Researcher: The target is a bacterial HipA N-terminal subdomain 1 domain-containing protein, with this sequence: MMRGSLLESLRRLMGRQMSRSHKSARFRLEYAPPAGGGSSVTVGHLSFDGTQWSFRYDPEYRRRSDLRPIEGFPDLDKVYRATTLFPFFAVRIPHEDRPDVRRRLERDHVEEPDATDLLRMYGRHAAASPAYELVEN

The starting design is an 84-residue minibinder: NKEKKSKLSKAEIDDLLFKLFYIIMEIKQQTGGDEEEFLKKIKKQFKKVLEQYGIEFEDVLSYFGMTEEEFYEVLLEFMKELDQ

Predicted structure:
């Protein structure tokens, strides 16, 4: 029960993600320094093309020596690609089966909800990374 | 209220597993499926998530009735299944 329960739960999540619709989305990640610390800067760009997520740092962010890589993306020059949403962004969204999340999805008539929809609805702010704001383009 | 949670709800576990699923996917991609590197990174990253949410790993282990070693063995097994 114990070993099978965890593994079975992960398998169910995998099956759900692999059956998702081919939606697309584009976001930019903004960093806002502490109050009075200056204007916000664009860190990078997150996109989903219907099959693959991509993240890359903004060209200006890459050129500034005073800015450091964010967690999970240590190489400023790399284009990161994955079939599932990167952890930095995934922690920003709730489980889609939560009753309040399901009610909101139904109220807003979201067809075949996926991570792009959850990011639009919940992903702008996160307690784990309060200086970062994810904005849809 | 500084009282630590001694027992996790199903809703809390479901949300944690949702996040863990994404972490497994990313680390598998980062490591190319290397088992030793996967275990090293997943242990580090998952503990950070637990810390952020104020969740004791012991409570997660108790929920599933397994040891820490068994927990990570299951994550490794799942990671390897993604190649089928």
């Amino acid at each position: 029960m114990m070993r099978g329960s965890l593994l079975e739960s992960l398998r169910r999540l995998m099956g759900r993600q692999m059956s998702r619709s081919h939606k697309s989305a584009r976001f930019r990640l903004e960093y806002a320094p502490p109050a009075g610390g200056g204007s916000s800067v664009t860190v990078g760009h997150l996109s989903f093309d219907g099959t693959q997520w991509s993240f890359r740092y903004d060209p200006e962010y890459r050129r500034r020596s005073d800015l450091r890589p964010i967690e999970g993306f240590p190489d400023l020059d790399k284009v990161y690609r994955a079939t599932t949403l990167f952890p930095f962004f995934a922690v920003r969204i709730p489980h889609e089966d939560r009753p309040d999340v399901r009610r909101r999805l139904e109220r807003d008539h979201v067809e075949e909800p996926d991570a792009t929809d959850l990011l639009r609805m919940y992903g702008r702010h996160a307690a784990a990374s309060p200086a970062y704001e994810l904005v849809e383009n | 209220n500084k009282e630590k949670k001694s027992k996790l709800s199903k809703a809390e576990i479901d949300d944690l597993l949702f996040k863990l699923f994404y972490i497994i996917m990313e680390i598998k991609q980062q490591t190319g499926g290397d088992e030793e590197e996967f275990l090293k990174k997943i242990k580090k990253q998952f503990k950070k998530v637990l810390e952020q949410y104020g969740i004791e790993f012991e409570d997660v282990l108790s929920y599933f009735g397994m040891t820490e070693e068994e927990f990570y063995e299951v994550l490794l097994e799942f990671m390897k299944e993604l190649d089928q």

How does it sit on the target?

Modeller: The predictions cannot place it reliably. Every structure and binding outcome here comes from computation, with no experimental measurement behind it.

Researcher: Evaluate the effect of Phe21Ala/Glu73Leu on the binder's affinity.

Modeller: There is no discernible effect on predicted affinity. Helix 1 loses an aromatic ring and helix 4 trades an acid for a hydrophobic side chain, but the binder still has no settled position, so there are no contacts to interpret. The starting design remains the baseline, the best design so far, on which each mutant is built.

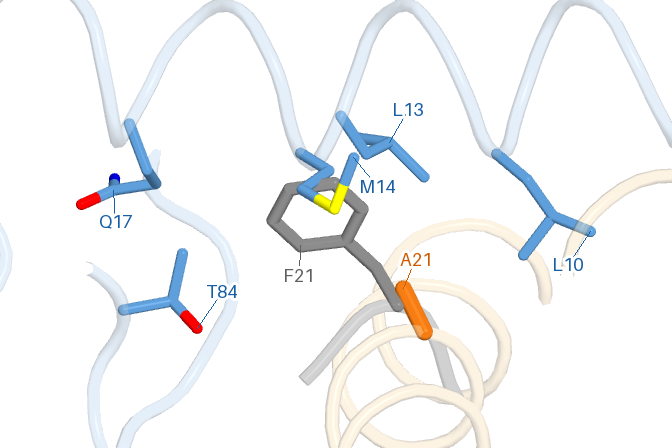
Phe21Ala, with the old side chain gray, the new one orange, and target Leu10, Leu13, Met14 and Gln17 blue. In every panel, a dashed line is a polar contact in that particular model; the description keeps to bonds found in a majority of the models.

Researcher: Where does Lys48Ile/Glu77Asp land relative to the baseline?

Modeller: On par, by prediction. Removing a positive charge from helix 2 and shortening an acid on helix 4 leaves the placement uncertain. Neither mutation is kept.

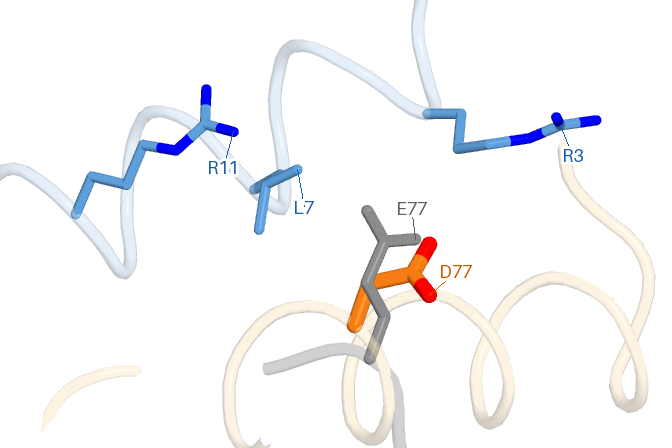
Glu77Asp with target Arg3, Leu7 and Arg11.

Researcher: Determine whether binding rises after Phe18Asn/Glu26Ala.

Modeller: Yes, predicted binding rises sharply, and this mutant becomes the baseline. The binder now takes a definite position, with Asn18 of helix 1 against target His95 and Ala26 against target Pro87. A small amide may suit that target loop better than a phenyl ring, and alanine may avoid the cost of holding a charge beside a nonpolar proline. The mutations arrive together, so neither can take the credit alone.

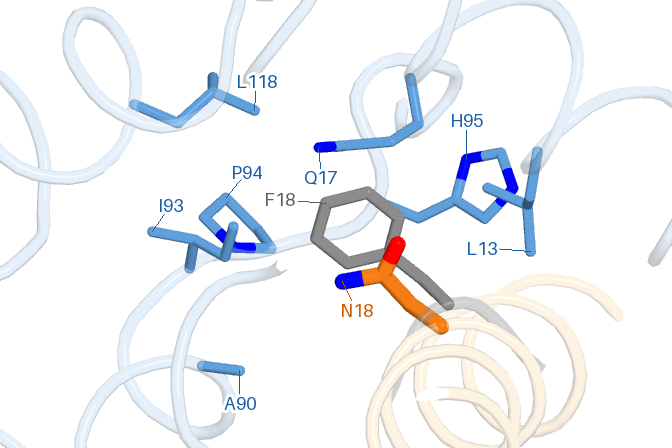
Phe18Asn with target Ala90, Ile93, Pro94 and His95.

Researcher: Should Ala26Tyr be carried forward?

Modeller: Yes; it is predicted to boost binding greatly, and it joins the baseline. Alanine reaches only target Pro87, whereas tyrosine spreads across target Ala82, Phe86 and Pro87, probably covering nonpolar surface that a methyl group leaves open. Nearby, binder Gln29 trades its hydrogen bond to the backbone of target Arg81 for bonds to the backbone and side chain of target Thr83. Binder Tyr22 also meets target Ala115, while binder Val74 and Glu77 let go of target Arg3.

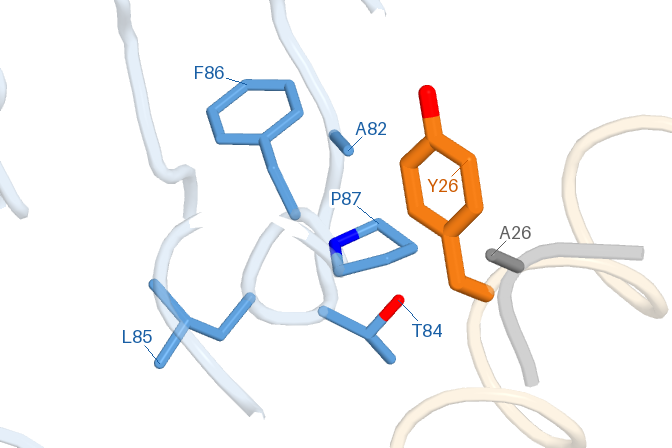
Ala26Tyr with target Ala82, Thr84, Phe86 and Pro87.

Researcher: Is the Ala11Asp mutant a weaker or stronger partner?

Modeller: Much weaker, the predictions suggest, so it is dropped. Ala11 on helix 1 has no lasting contact, and aspartate only grazes target Arg98, without forming a salt bridge. Further along, binder Leu17 leaves target Leu6, and binder Asn18 loses its hydrogen bond to the backbone of target Ile93. Those losses may matter, but the contacts do not show why this mutation would cause them.

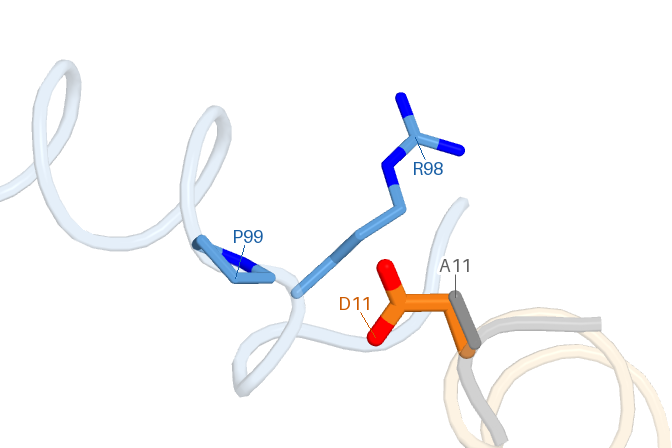
Ala11Asp with target Arg98 and Pro99.

Researcher: Is Leu75Phe/Phe78Leu bad news for binding?

Modeller: Yes, modelled binding suffers, and the baseline stays. On helix 4, Leu75 only brushes target Leu6 and Leu10, while Phe75 rests against Leu10. Leu78 keeps the ring's partners, target Leu7, Leu10 and Met14. Binder Glu77 gains a salt bridge to target Arg11, but binder Ile24 loses touch with target Leu10. Moving the bulk may spoil the fit around that leucine, though the two mutations cannot be separated.

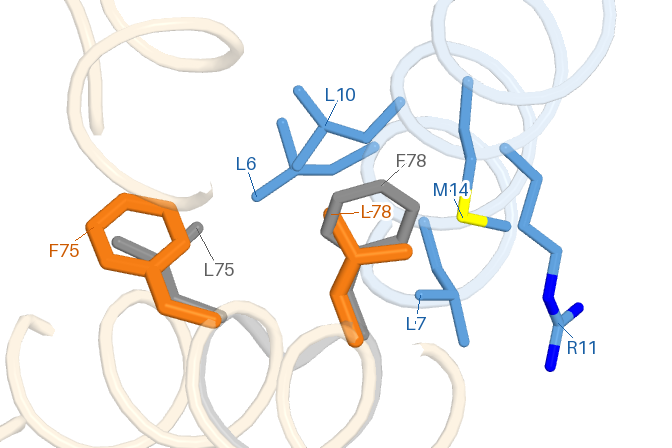
Leu75Phe/Phe78Leu with target Leu6, Leu7, Leu10, Arg11 and Met14.

Researcher: What does Gln29Met do to affinity?

Modeller: Predicted affinity decreases steeply, so glutamine stays. Gln29 on helix 1 lies against target Ala82 and hydrogen bonds to both the backbone and side chain of target Thr83. Methionine is similar in size but lacks the amide, and it finds no stable partner. The binder's Tyr22, Tyr26 and Lys48 also lose their packing with target Ala115, Ala82 and Glu71, respectively. The hydrogen bonds seem to anchor this part of the helix.

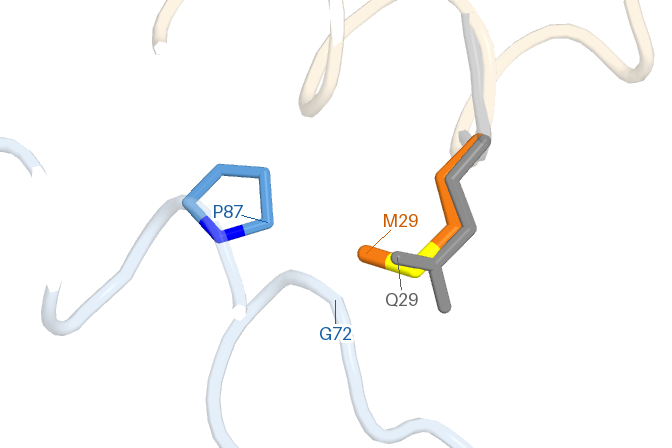
Gln29Met, with the old binder overlaid on the new pose, and target Gly72 and Pro87.

Researcher: Where does Ile13Ala/Gln29Glu land against the baseline?

Modeller: Above it in the predictions, and both mutations are carried forward. Glu29 keeps glutamine's contacts with target Ala82 and Thr83 and adds hydrogen bonds to the backbone and side chain of target Thr84. A carboxylate is well suited to accepting bonds from backbone amides and threonine hydroxyls. Binder Tyr26 now touches Thr84 too, and binder Lys19 bonds to the backbone of target Val91. Binder Leu17 shifts from target Leu6 to Ser9, and binder Tyr22 leaves target Ala115.

Position 13 on helix 1 makes no consistent contact as either residue. That makes Glu29 the likelier contributor, but no mutant isolates it.

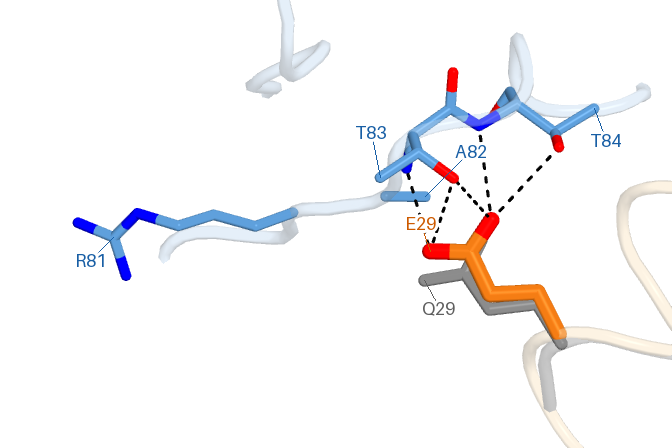
Gln29Glu with target Arg81, Ala82, Thr83 and Thr84.

Researcher: Does binding rise after Lys19Phe?

Modeller: No, computed binding stays flat, and lysine remains. Lys19 on helix 1 touches target Val91 and bonds to its backbone. Phenylalanine gives up that bond for broader nonpolar contact with target Pro87, Ala90 and Val91, and binder Gln45 also reaches Pro87. However, binder Glu29 loses its bonds to target Thr84, so added packing and lost hydrogen bonding may cancel.

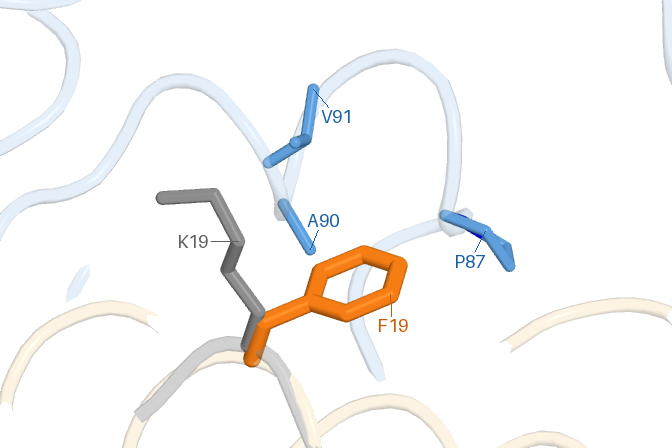
Lys19Phe with target Pro87, Ala90 and Val91.

Researcher: Should Ile24Arg go into the design?

Modeller: No; it is expected to undermine binding. Ile24 on helix 1 sits against target Leu10, while arginine holds on to nothing on the target. Binder Phe21 picks up Leu10 and binder Met25 reaches target Met14, apparently without making up the loss. A long, charged side chain is probably a poor match for this hydrophobic face of the target helix.

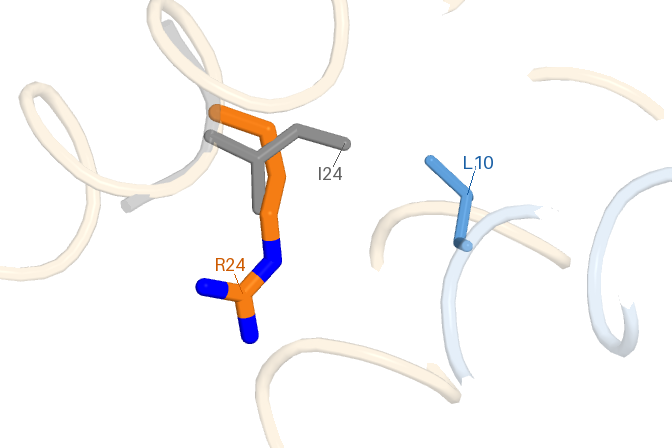
Ile24Arg with target Leu10.

Researcher: Does Tyr26Asp/Lys48Ala make a weaker or stronger partner?

Modeller: A far weaker one, as modelled, and it is set aside. Tyr26 covers target Ala82, Thr84, Phe86 and Pro87, and Lys48 on helix 2 forms a salt bridge with target Glu71. Neither replacement keeps a steady contact. Binder Asn18 and Lys19 also lose their bonds to the backbone of target Ile93 and Val91. The earlier gain from tyrosine suggests that losing the ring matters, but the lost charge pair may contribute too.

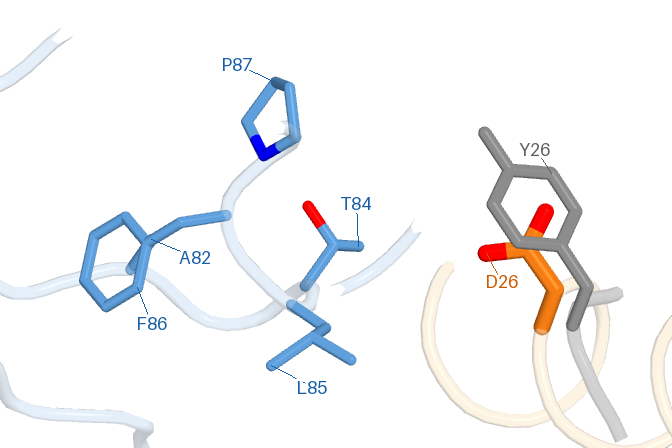
Tyr26Asp with target Ala82, Thr84, Phe86 and Pro87.

Researcher: Is Met25His/Glu29Ser bad news for binding?

Modeller: Yes, predicted binding suffers badly, so neither is kept. His25 on helix 1 touches target Thr84 just as methionine does. Ser29, however, loses the whole network with target Ala82, Thr83 and Thr84, presumably because its hydroxyl cannot reach far enough. Binder Tyr26 also leaves Thr84, and binder Gln52 loses its bond to target Glu71. The contacts point to serine, without clearing histidine.

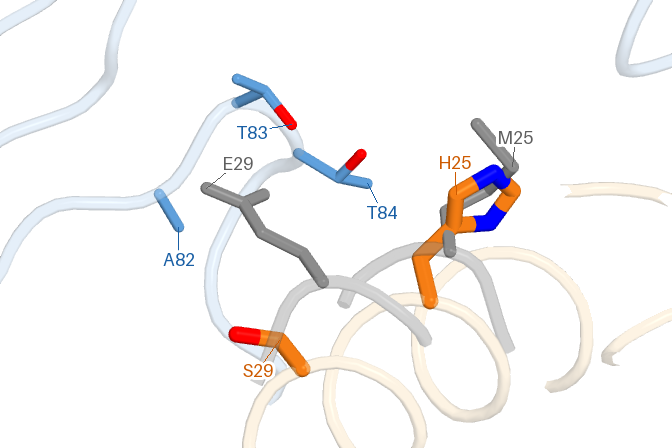
Met25His/Glu29Ser with target Ala82, Thr83 and Thr84.

Researcher: Evaluate the effect of Lys19Phe/Phe64Tyr on affinity.

Modeller: No discernible effect is predicted, and the baseline holds. Phe19 again swaps a backbone bond for contact with target Pro87, Ala90 and Val91, and binder Glu29 again loses its bonds to target Thr84. On helix 3, Tyr64 meets target Leu6 as phenylalanine does. Binder Leu17 gains target Leu13, while binder Gln52 loses its bond to target Glu71. It looks like another even trade.

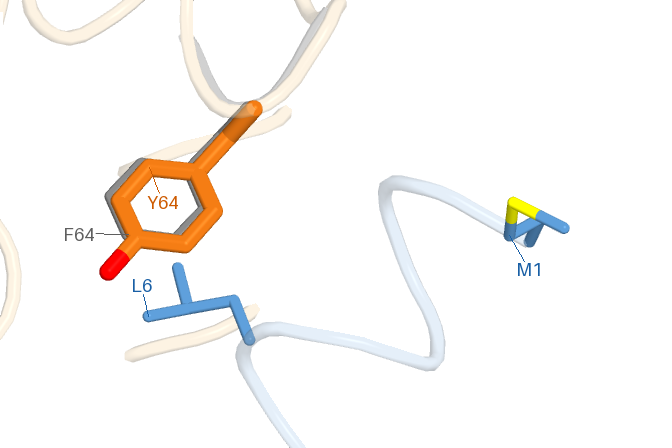
Phe64Tyr with target Met1 and Leu6.

Researcher: Where does Leu17Ile/Phe78Ile land?

Modeller: Level with the baseline in predicted binding, so it is not adopted. Ile17 on helix 1 keeps target Ser9 and Leu10. Ile78 keeps target Leu7, Leu10 and Arg11 but no longer reaches Met14. The binder's Phe21, Tyr22 and Met25 gain target Leu10, Ala115 and Gln17, respectively. Both replacements are hydrophobic, which may be why the interface accommodates them.

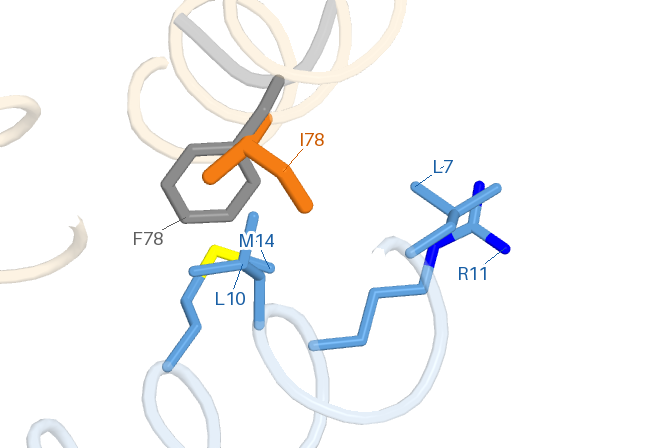
Phe78Ile with target Leu7, Leu10, Arg11 and Met14.

Researcher: Determine whether binding rises after Lys48Arg/Gln52Lys.

Modeller: No, it is predicted to stay flat, leaving the baseline unchanged. Arg48 preserves the salt bridge to target Glu71. Lys52, a turn along helix 2, replaces glutamine's hydrogen bond to that acid with a salt bridge and still touches target Ala128. Meanwhile, target Val91 loses its bond from binder Lys19 and its contact with binder Tyr53. Those losses may offset the extra charge pair.

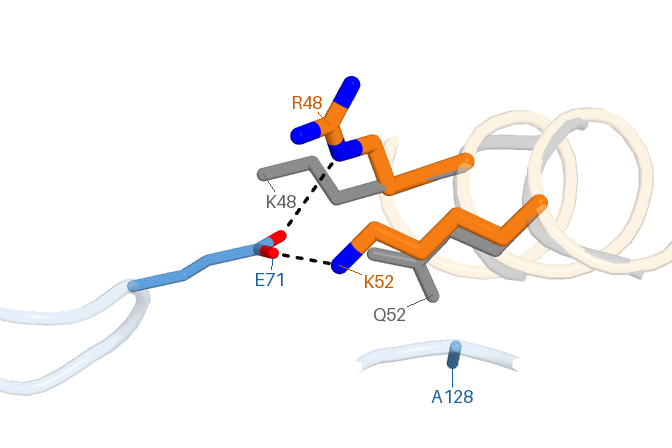
Lys48Arg/Gln52Lys with target Glu71 and Ala128.

Researcher: Should Phe64Tyr go in by itself?

Modeller: It is optional; modelled binding seems unaffected, and phenylalanine stays. Tyr64 retains target Leu6, adds target Met1, and forms a backbone-to-backbone hydrogen bond with target Met2, which does not use the new hydroxyl. Binder Leu17 reaches target Leu13, binder Asn18 bonds to the backbone of target Pro94, and binder Glu73 pairs with target Arg3. The contacts do not explain why these additions bring no gain.

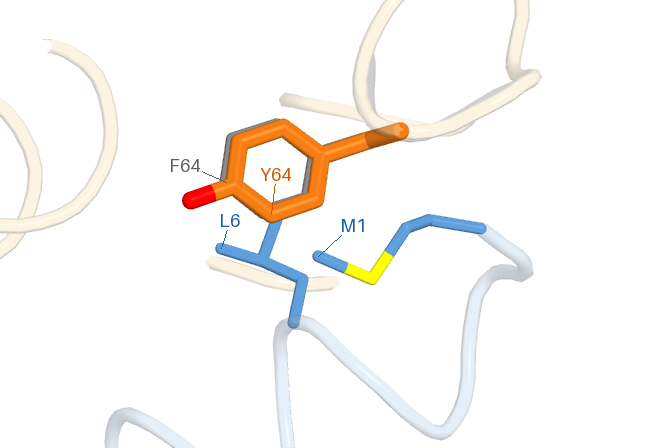
Phe64Tyr with target Met1 and Leu6.

Researcher: Is the Met25Lys mutant a weaker or stronger partner?

Modeller: Neither, by prediction, so methionine stays. Lysine keeps the contact with target Thr84 and adds a hydrogen bond to target Gln17. Its aliphatic stem can probably stand in for methionine, while the new bond may be worth little more than the bonds to water it replaces.

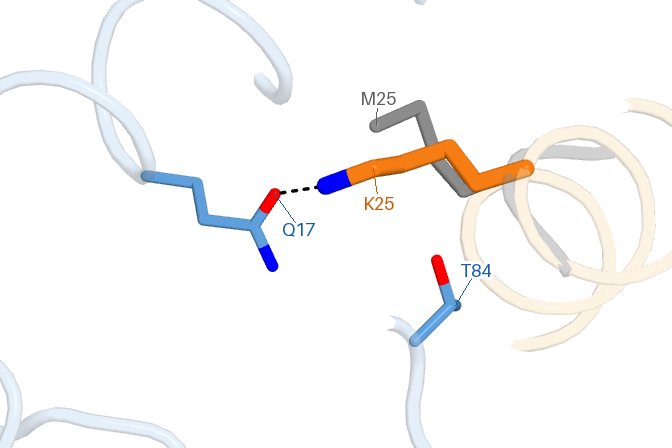
Met25Lys with target Gln17 and Thr84.

Researcher: Is Ala11Asp/Phe64Tyr bad news for binding?

Modeller: No, the prediction is neutral, and the baseline stands. Where Ala11 has no regular partner, Asp11 skims target Arg98 and Pro99. Tyr64 keeps target Leu6, and binder Leu17 and Phe21 gain target Leu13 and Leu10, respectively. Unlike in the earlier Ala11Asp mutant, binder Asn18 keeps its bond to target Ile93. Aspartate's cost seems to depend on context, but whether Tyr64 or the intervening Ile13Ala/Gln29Glu makes the difference is unresolved.

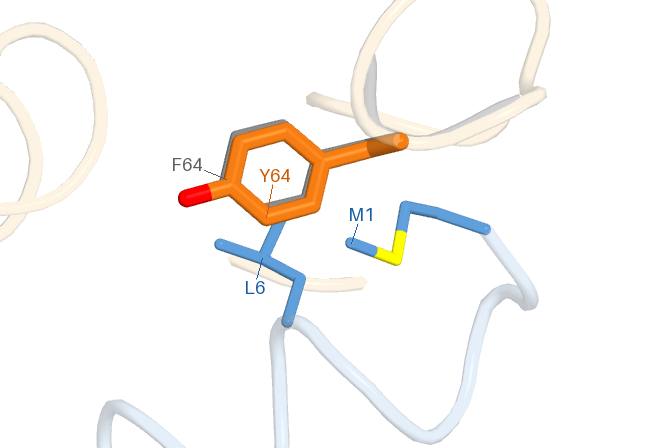
Phe64Tyr with target Met1 and Leu6.

Researcher: Which design is best overall?

Modeller: The one carrying Ile13Ala/Phe18Asn/Glu26Tyr/Gln29Glu relative to the start. It has a confidently modelled interface and far better predicted binding than the starting design: NKEKKSKLSKAEADDLLNKLFYIIMYIKEQTGGDEEEFLKKIKKQFKKVLEQYGIEFEDVLSYFGMTEEEFYEVLLEFMKELDQ

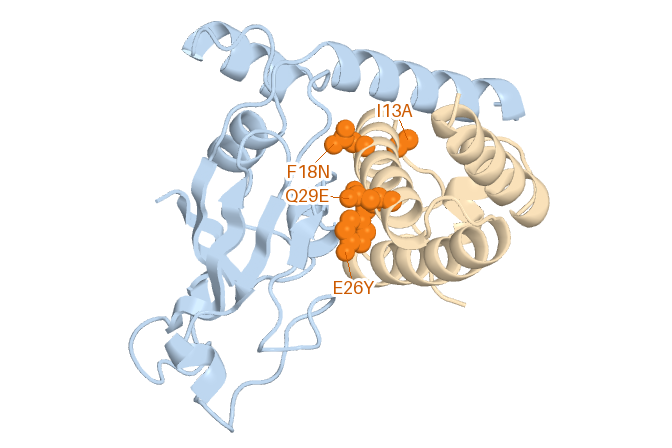
The whole final complex, with the target pale blue, the binder pale orange, and side chains that differ from the start as orange spheres.

Researcher: What does this target want from a binder?

Modeller: The predictions favor a helix 1 with a large aromatic at 26, covering target Phe86 and Pro87, and a long hydrogen-bonding side chain at 29. Glutamine there reaches target Thr83, and glutamate also reaches Thr84. In the best design, binder Asn18 and Lys19 bond to the backbone of target Ile93 and Val91, and binder Asp15 pairs with target Arg98.

They also favor hydrophobic side chains at binder positions 17, 21, 24, 64 and 78, along the target helix from Leu6 to Met14, and probably a positive charge at 48, facing target Glu71. Binder positions 19, 25, 52 and 64 tolerate some change, though extra contacts there bring no predicted gain.

They disfavor methionine at 29 and arginine at 24. On the less certain evidence of paired mutations, they also disfavor serine at 29, an acid at 26, and moving the helix 4 ring from 78 to 75. Aspartate at 11 is neutral at best.